# Side-chain recognition on an Alistipes DUF4465 protein

The surface covered by the binder was rich in tyrosines, set among leucines, serines and acidic residues, with much of it formed by loops. It belonged to a DUF4465 domain-containing protein from Alistipes, and the 92-residue minibinder met it with a helix, four strands and their connecting loops. All structures and binding effects described here were computed, not measured.

Target sequence: MSLMGMGDYTYANAFCAKQYAVEADFDGMLFSTADQNLVFNAYYSSLYDGWGGIGLSRMPDRNAAAPSSKQQFSVWADGGANGTETYAVFYDSNSPTEMYPEYLSESGYPTIDLVEPRIVAHLYIANSTWVYNYFTGADSDSFQVKITGSLGGVEKGSITETLVAGKSKLSGWRKVDLSSLGAVDKLVFKAVCDYLADPTYFCVDEIGLLKPDAM

Starting binder: SSKPVRLSPEQIEKVEKKLRKLFPVSEDQIDLILRAIIHVGSGGAKDARMQFPFGKVFIKKEGDRVKVLVASRKAELKLTFRIVDGELLLLD

Computed backbone of the complex, before any changes:
């Protein structure tokens, strides 16, 4: 993996944590990019093959096929964003939470903590291959991702990205501008969909932090 | 800290019957669900969440109880267990 500094951004690399080799009981774990600017939550248990939060993958898959849990780590793209190889898979294991708040997990939402408050200029988002194949193009099909930024525990705002709306399904990566949130030290990602049963995976890559002196 | 808990064969059969009535679950999926119930009941985790092709499973411990929600697009099943002397007993 490489760090990319492009103009006024530094791209974070998603690697370093070995989240799939943990066999011990845990509520979750944290891992960071190599530059240590971003910290991600994840959890995994081999006892029942459960995971959530944020994991790393290199399994792009754009094959139309019956939806399958084997596609959960695959992105509907040719690779990582901007020619990268490794991307993150986000799984909101709480979603949709409004219907059953008593079942919420403290660690169920994918969360990025910034080591220092920064303006996140952008990130790239894509459909999971499972989600892309799962939605058949019915008029009511809907899958969105709400990204909420905060600083010192105070919410700064939210950006909502639509990944599936009826027959319109995001293919490949979309750049999402987050600069309007201002400086944040935390991003929380929530999947928005109509049914508790829907797979709530999406992919993120190439998170650009505005350099402090470019402001 | 974890404390051992068990599901008796009778309790396993009751859970399996309820799951198969509402969901297209495989034997392997039932086993994973049972393992997660025991894991949460033992205090190994505060909760467990699983995604299957048919839907989702949510498991949470509240005191001496373990609550389970299984949901597909067509059906929902709520189960509550009480922990009594290291046994998980399904409540009616």
């Amino acid at each position: 993996m490489s760090l990319m500094g492009m103009g006024d951004y530094t791209y974070a690399n998603a690697f370093c944590a070995k989240q799939y080799a943990v066999e011990a009981d845990f509520d979750g774990m944290l891992f960071s990019t190599a530059d240590q600017n971003l910290v991600f939550n994840a959890y995994y248990s081999s006892l029942y093959d459960g995971w959530g939060g944020i994991g790393l993958s290199r399994m792009p898959d754009r094959n139309a096929a019956a939806p399958s849990s084997k596609q959960q780590f695959s992105v509907w793209a040719d690779g990582g964003a901007n020619g990268t190889e490794t991307y993150a898979v986000f799984y909101d294991s709480n979603s949709p939470t409004e219907m059953y708040p008593e079942y919420l997990s403290e660690s169920g939402y994918p969360t990025i903590d910034l080591v220092e408050p920064r303006i996140v200029a952008h990130l790239y988002i894509a459909n999971s291959t499972w989600v892309y194949n799962y939605f058949t193009g019915a008029d009511s099909d809907s899958f969105q991702v709400k990204i909420t930024g905060s600083l010192g525990g105070v919410e700064k705002g939210s950006i909502t990205e639509t990944l599936v709306a009826g027959k319109s399904k995001l293919s490949g990566w979309r750049k999402v501008d987050l600069s309007s949130l201002g400086a944040v030290d935390k991003l929380v990602f929530k999947a928005v969909c109509d049914y508790l049963a829907d797979p709530t995976y999406f992919c993120v890559d190439e998170i650009g932090l505005l350099k402090p002196d470019a402001m | 800290s974890s404390k051992p808990v068990r599901l008796s064969p009778e309790q396993i059969e009751k859970v399996e019957k309820k799951l198969r009535k509402l969901f297209p679950v495989s034997e392997d999926q039932i086993d994973l669900i049972l393992r997660a119930i025991i894991h949460v009941g033992s205090g190994g985790a505060k909760d467990a969440r699983m995604q299957f092709p048919f839907g989702k499973v949510f498991i949470k411990k509240e005191g001496d109880r373990v609550k389970v929600l299984v949901a597909s697009r067509k059906a929902e099943l709520k189960l509550t267990f009480r922990i009594v002397d290291g046994e998980l007993l399904l409540l009616d």

Each variant was built on the current lead, initially the starting binder, and compared with it. Substitutions always refer to the binder.

## A36M

A36M left predicted affinity about unchanged. In the binder's second helix, alanine had rested against target Y48, and methionine did the same. The longer side chain fitted but found no new partner, and the lead stayed as it was.

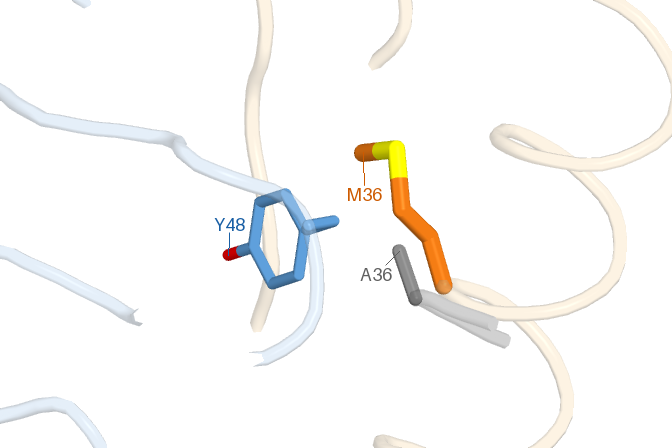
A36M beside target Y48, with the old side chain gray, the new one orange and target residues blue. These views use one predicted model apiece and draw its polar contacts as dashes; the text follows the consensus of the predictions, so the two can differ.

## R35N + K46R

The computed verdict on R35N + K46R was neutral. Binder R35, in the same helix, had only grazed target L47, whereas asparagine packed against it. At loop position 46, neither lysine nor arginine made a lasting target contact. The pair was not kept.

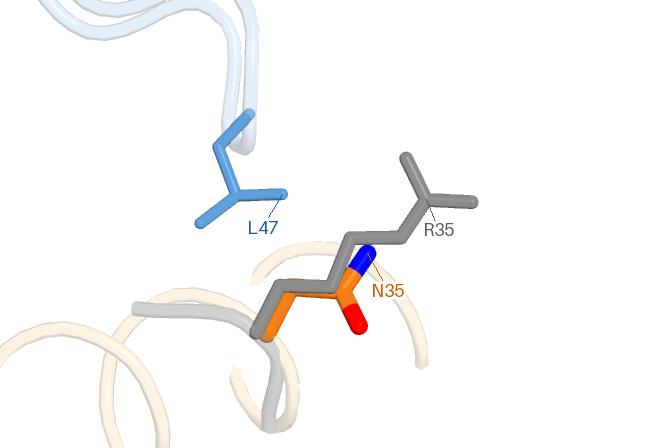
R35N beside target L47.

## D47N

After D47N, the binder was expected to bind about as before. Its first-strand aspartate had hydrogen-bonded to target S105, while asparagine merely brushed that serine and target D25 and Y48. Binder K60 meanwhile moved its hydrogen bond from the backbone of target L104 to that of E102. The serine bond appeared dispensable, and the lead was unchanged.

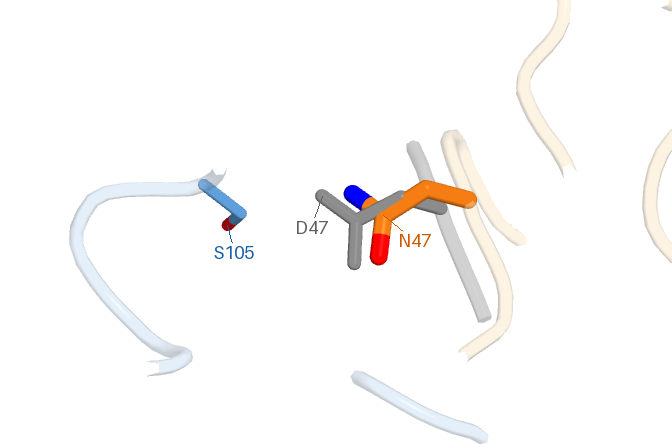
D47N beside target S105.

## E76A

With E76A present, the binder's predicted hold stayed about the same. The fourth-strand glutamate had both packed against and hydrogen-bonded to target Y100, which alanine hardly reached. Binder K60 again switched backbone partners. An exposed hydrogen bond often gains little over bonding to water, which may explain the tolerance. Glutamate remained in the lead.

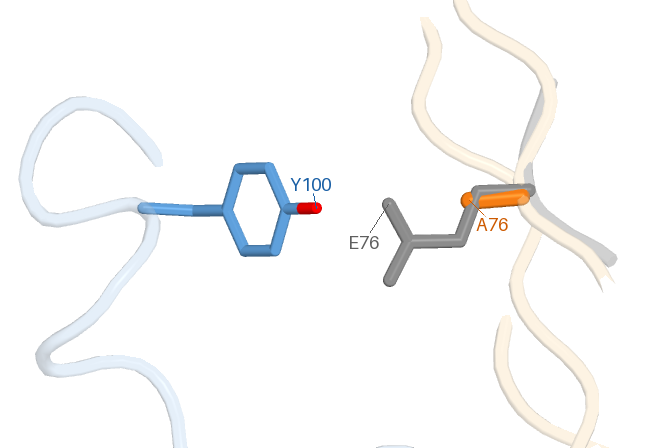
E76A beside target Y100.

## R73K

R73K was predicted to make a far poorer binder than the current lead and was discarded. The loop arginine had hydrogen-bonded to target Y134, packed on Y195 and formed a salt bridge with D198. Lysine lay against both tyrosines but made neither polar interaction, and binder R49 lost its packing on target Y43. Positive charge alone was evidently insufficient: arginine's longer reach and broad guanidinium group probably let it engage these partners together.

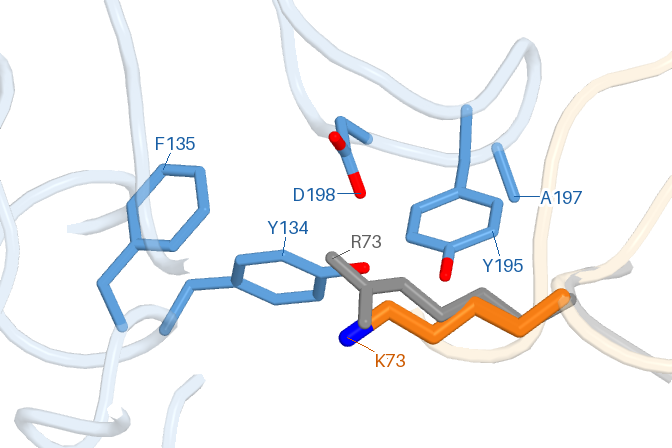
R73K among target Y134, F135, Y195, A197 and D198.

## L32Y + V68I

Together, L32Y + V68I kept modelled affinity about level. Helix residue L32 had packed on target Y48, and tyrosine extended that contact to target D49. At third-strand position 68, isoleucine, like valine, scarcely met target Y103. Binder R49 lost its hydrogen bond to target S105. The added bulk brought no net benefit and was not retained.

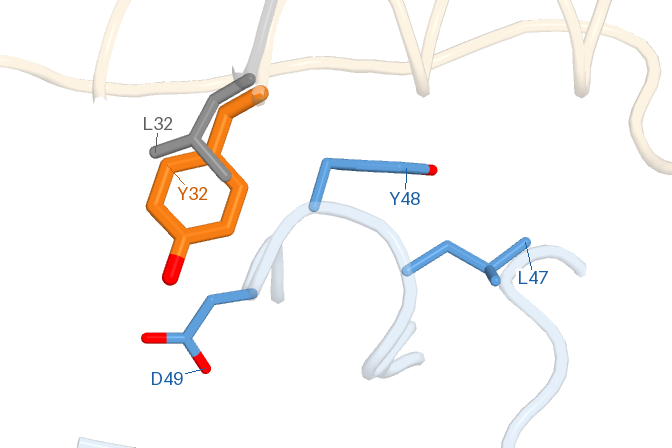
L32Y beside target L47, Y48 and D49.

## E76Q

For E76Q, the predicted verdict was neutral. Glutamine preserved the hydrogen bond to target Y100, though not the packing. Taken with the alanine variant, this suggested that position 76 needed neither its charge nor that bond. The starting binder remained the lead.

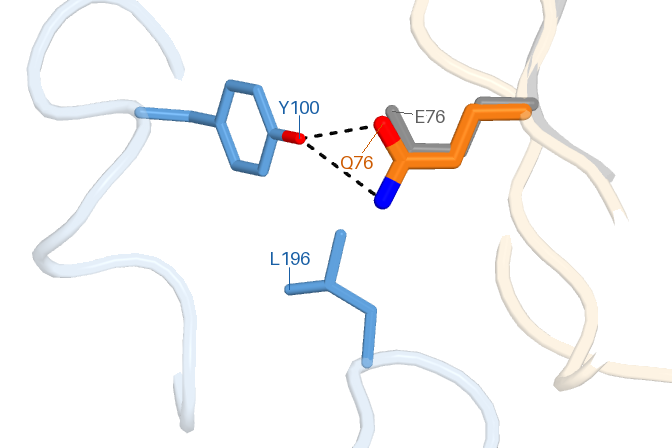
E76Q beside target Y100 and L196.

## K56V

After K56V, the binder was predicted to bind more tightly, and this variant became the current lead. The second-strand lysine had hydrogen-bonded to target T200 and the backbone of S95, L196 and D198. Valine instead packed on target L196 and A197. Burying a charged amine is costly even when it finds partners, so a compact hydrophobic residue, well suited to a strand, plausibly fitted better.

Neighbouring contacts shifted too. Binder D47 gained a hydrogen bond to the target E106 backbone. Binder R49 gained bonds to target T97 and the S93 backbone while losing its packing on Y43 and its bond to S105, and binder F58 lost its packing on target Y103.

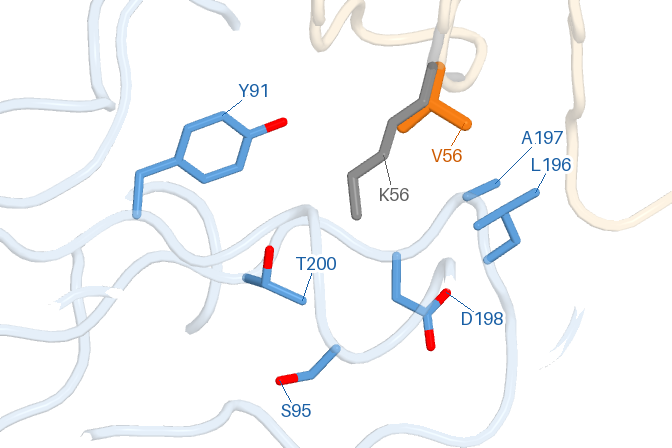
K56V among target Y91, S95, L196, A197, D198 and T200.

## G44Y

With G44Y present, the predicted hold loosened, and the substitution was dropped. Neither residue at this loop position had a steady target contact, so the contacts did not explain the loss. The loop may have needed a backbone shape that glycine adopts more easily.

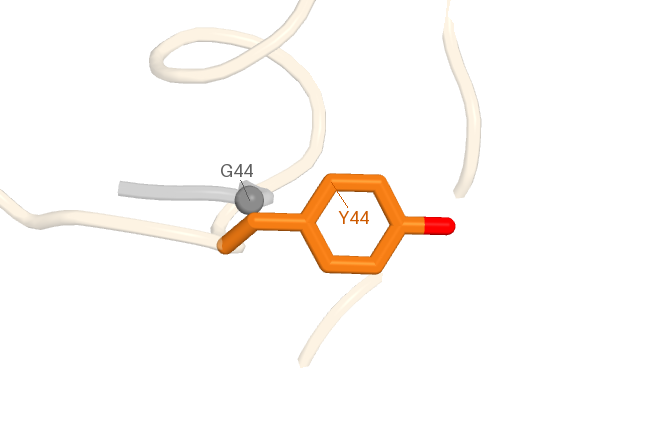
G44Y, with no target residue near enough to be drawn.

## H39F + R49Q

H39F + R49Q was predicted to give a much weaker binder than the current lead and was rejected. Helix residue H39 had hydrogen-bonded to target D25 and packed on L47 and Y48. Phenylalanine widened the packing to target D25 and S45 but could not form the bond.

In the first strand, binder R49 had hydrogen-bonded to target S93, T97 and the Y103 backbone, and packed on S105. The shorter glutamine kept contact with S93 and bonded to target Y43, but lost the rest. Either loss of polar contacts could have been responsible.

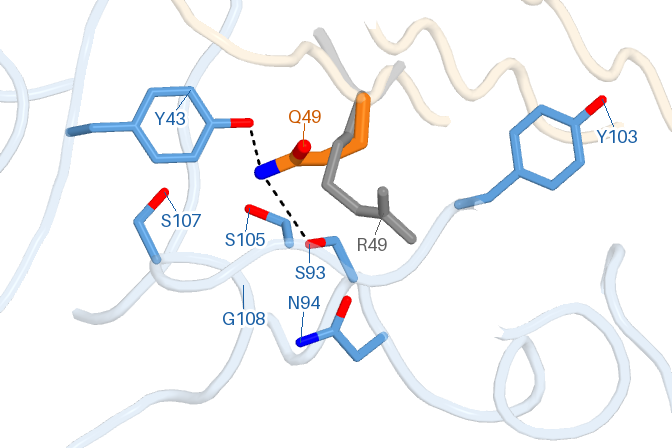
R49Q among target Y43, S93, N94, Y103, S105, S107 and G108.

## L32F + A48I

The computed verdict on L32F + A48I was a loss, so neither was kept. Binder positions 32, in the helix, and 48, in the first strand, packed on target Y48 both before and after, leaving no obvious explanation. Crowding around that ring was possible. Tyrosine at 32 had been tolerated in another pairing, which cast some suspicion on isoleucine without isolating it.

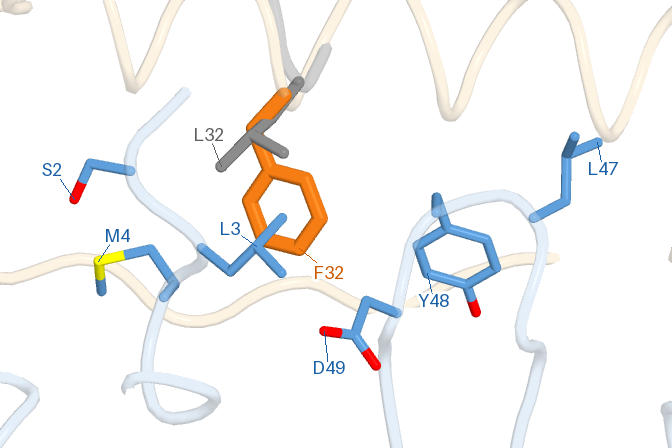
L32F near target S2, L3, M4, L47, Y48 and D49.

## A36M + P53D

A36M + P53D raised predicted affinity, and both entered the current lead. Methionine again packed on target Y48, as alanine had. Binder loop residue P53 had only skimmed target P67, S68, S69 and W130, whereas aspartate hydrogen-bonded to both the side chain and backbone of S69. Binder F58 regained its packing on target Y103, while binder R49 lost bonds to the side chains of target S93 and T97.

A carboxylate is a good acceptor for a serine hydroxyl and a backbone amide. Since A36M alone had been neutral, P53D was the likelier source of the gain, although that comparison used an earlier lead.

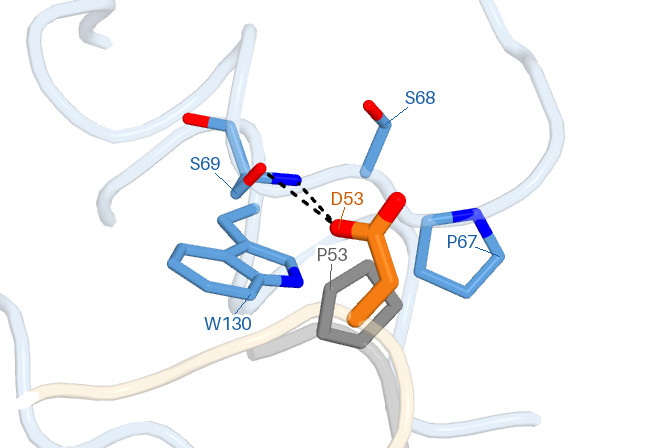
P53D beside target P67, S68, S69 and W130.

## E62D

After E62D, the binder was expected to bind much as before. Neither acid at this second-strand position held a target contact, so shortening the side chain apparently mattered little. The lead kept glutamate.

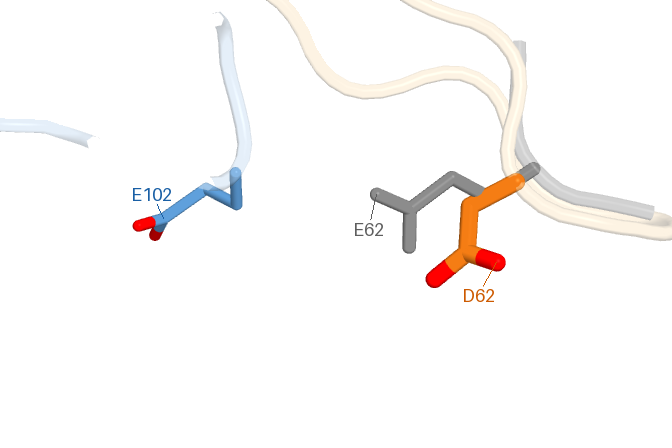
E62D near target E102.

## K60L + R73E

With K60L + R73E, the predicted hold loosened sharply, and the pair was discarded. Second-strand K60 had packed on target Y103 and hydrogen-bonded to the L104 backbone. Leucine packed on target E102 and Y103 without that bond. At binder position 73, glutamate still bonded to target Y134 but lost the Y195 packing and the D198 salt bridge. Binder D47, A48 and Q51 also lost packing contacts.

Placing an acid near target D198 was probably unfavorable, consistent with the earlier sensitivity of R73, but the share due to K60L remained unknown.

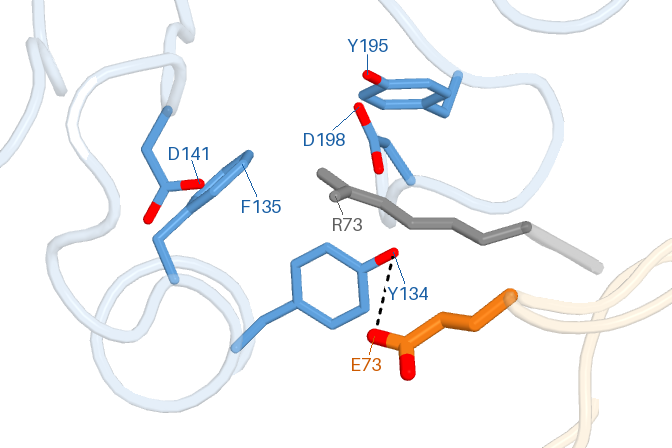
R73E among target Y134, F135, D141, Y195 and D198.

## M36W

M36W was predicted to make a poorer binder than the current lead and was not adopted. Tryptophan kept methionine's packing on target Y48 and reached S45, while binder Q51 gained a hydrogen bond to target Y91. However, binder A48 lost its packing on target Y48, and binder R35 lost its bond to the target L47 backbone. A site that accepted alanine or flexible methionine seemingly could not fit a rigid indole without disturbing its neighbours.

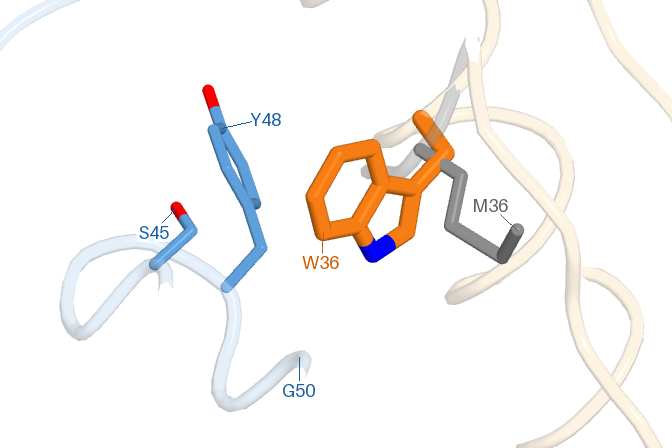
M36W beside target S45, Y48 and G50.

## The final design

The best design overall carried A36M + P53D + K56V. It was predicted to bind far better than the starting binder, with a confidently modelled interface.

Final binder: SSKPVRLSPEQIEKVEKKLRKLFPVSEDQIDLILRMIIHVGSGGAKDARMQFDFGVVFIKKEGDRVKVLVASRKAELKLTFRIVDGELLLLD

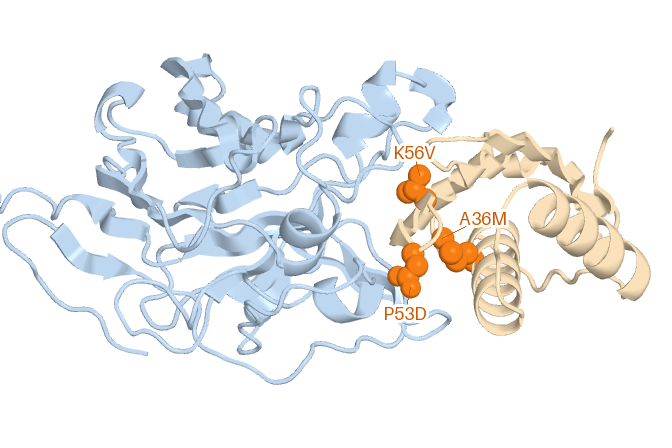
The final complex, with the target pale blue, the binder pale orange and the side chains that differ from the start as orange spheres.

## What the predictions favor on this target

The predictions favored arginine at binder position 73, bridging target Y134, Y195 and D198, and a compact hydrophobic residue at 56, against target L196 and A197. With less certainty, they favored aspartate at 53, facing target S69, and keeping binder H39 and R49, which were only replaced together.

Target Y48 was best met by small or flexible nonpolar side chains, as in binder L32, M36, A48 and M50. Binder F58, L69 and A71 covered target L196, and binder Q51 lay against target W130, P199 and Y201, though none of these four was varied. Binder positions 47, 62 and 76 tolerated the changes tried.

The predictions argued against replacing binder R73, even with lysine, against tryptophan at 36 or the L32F + A48I pairing around target Y48, and against tyrosine in place of binder G44.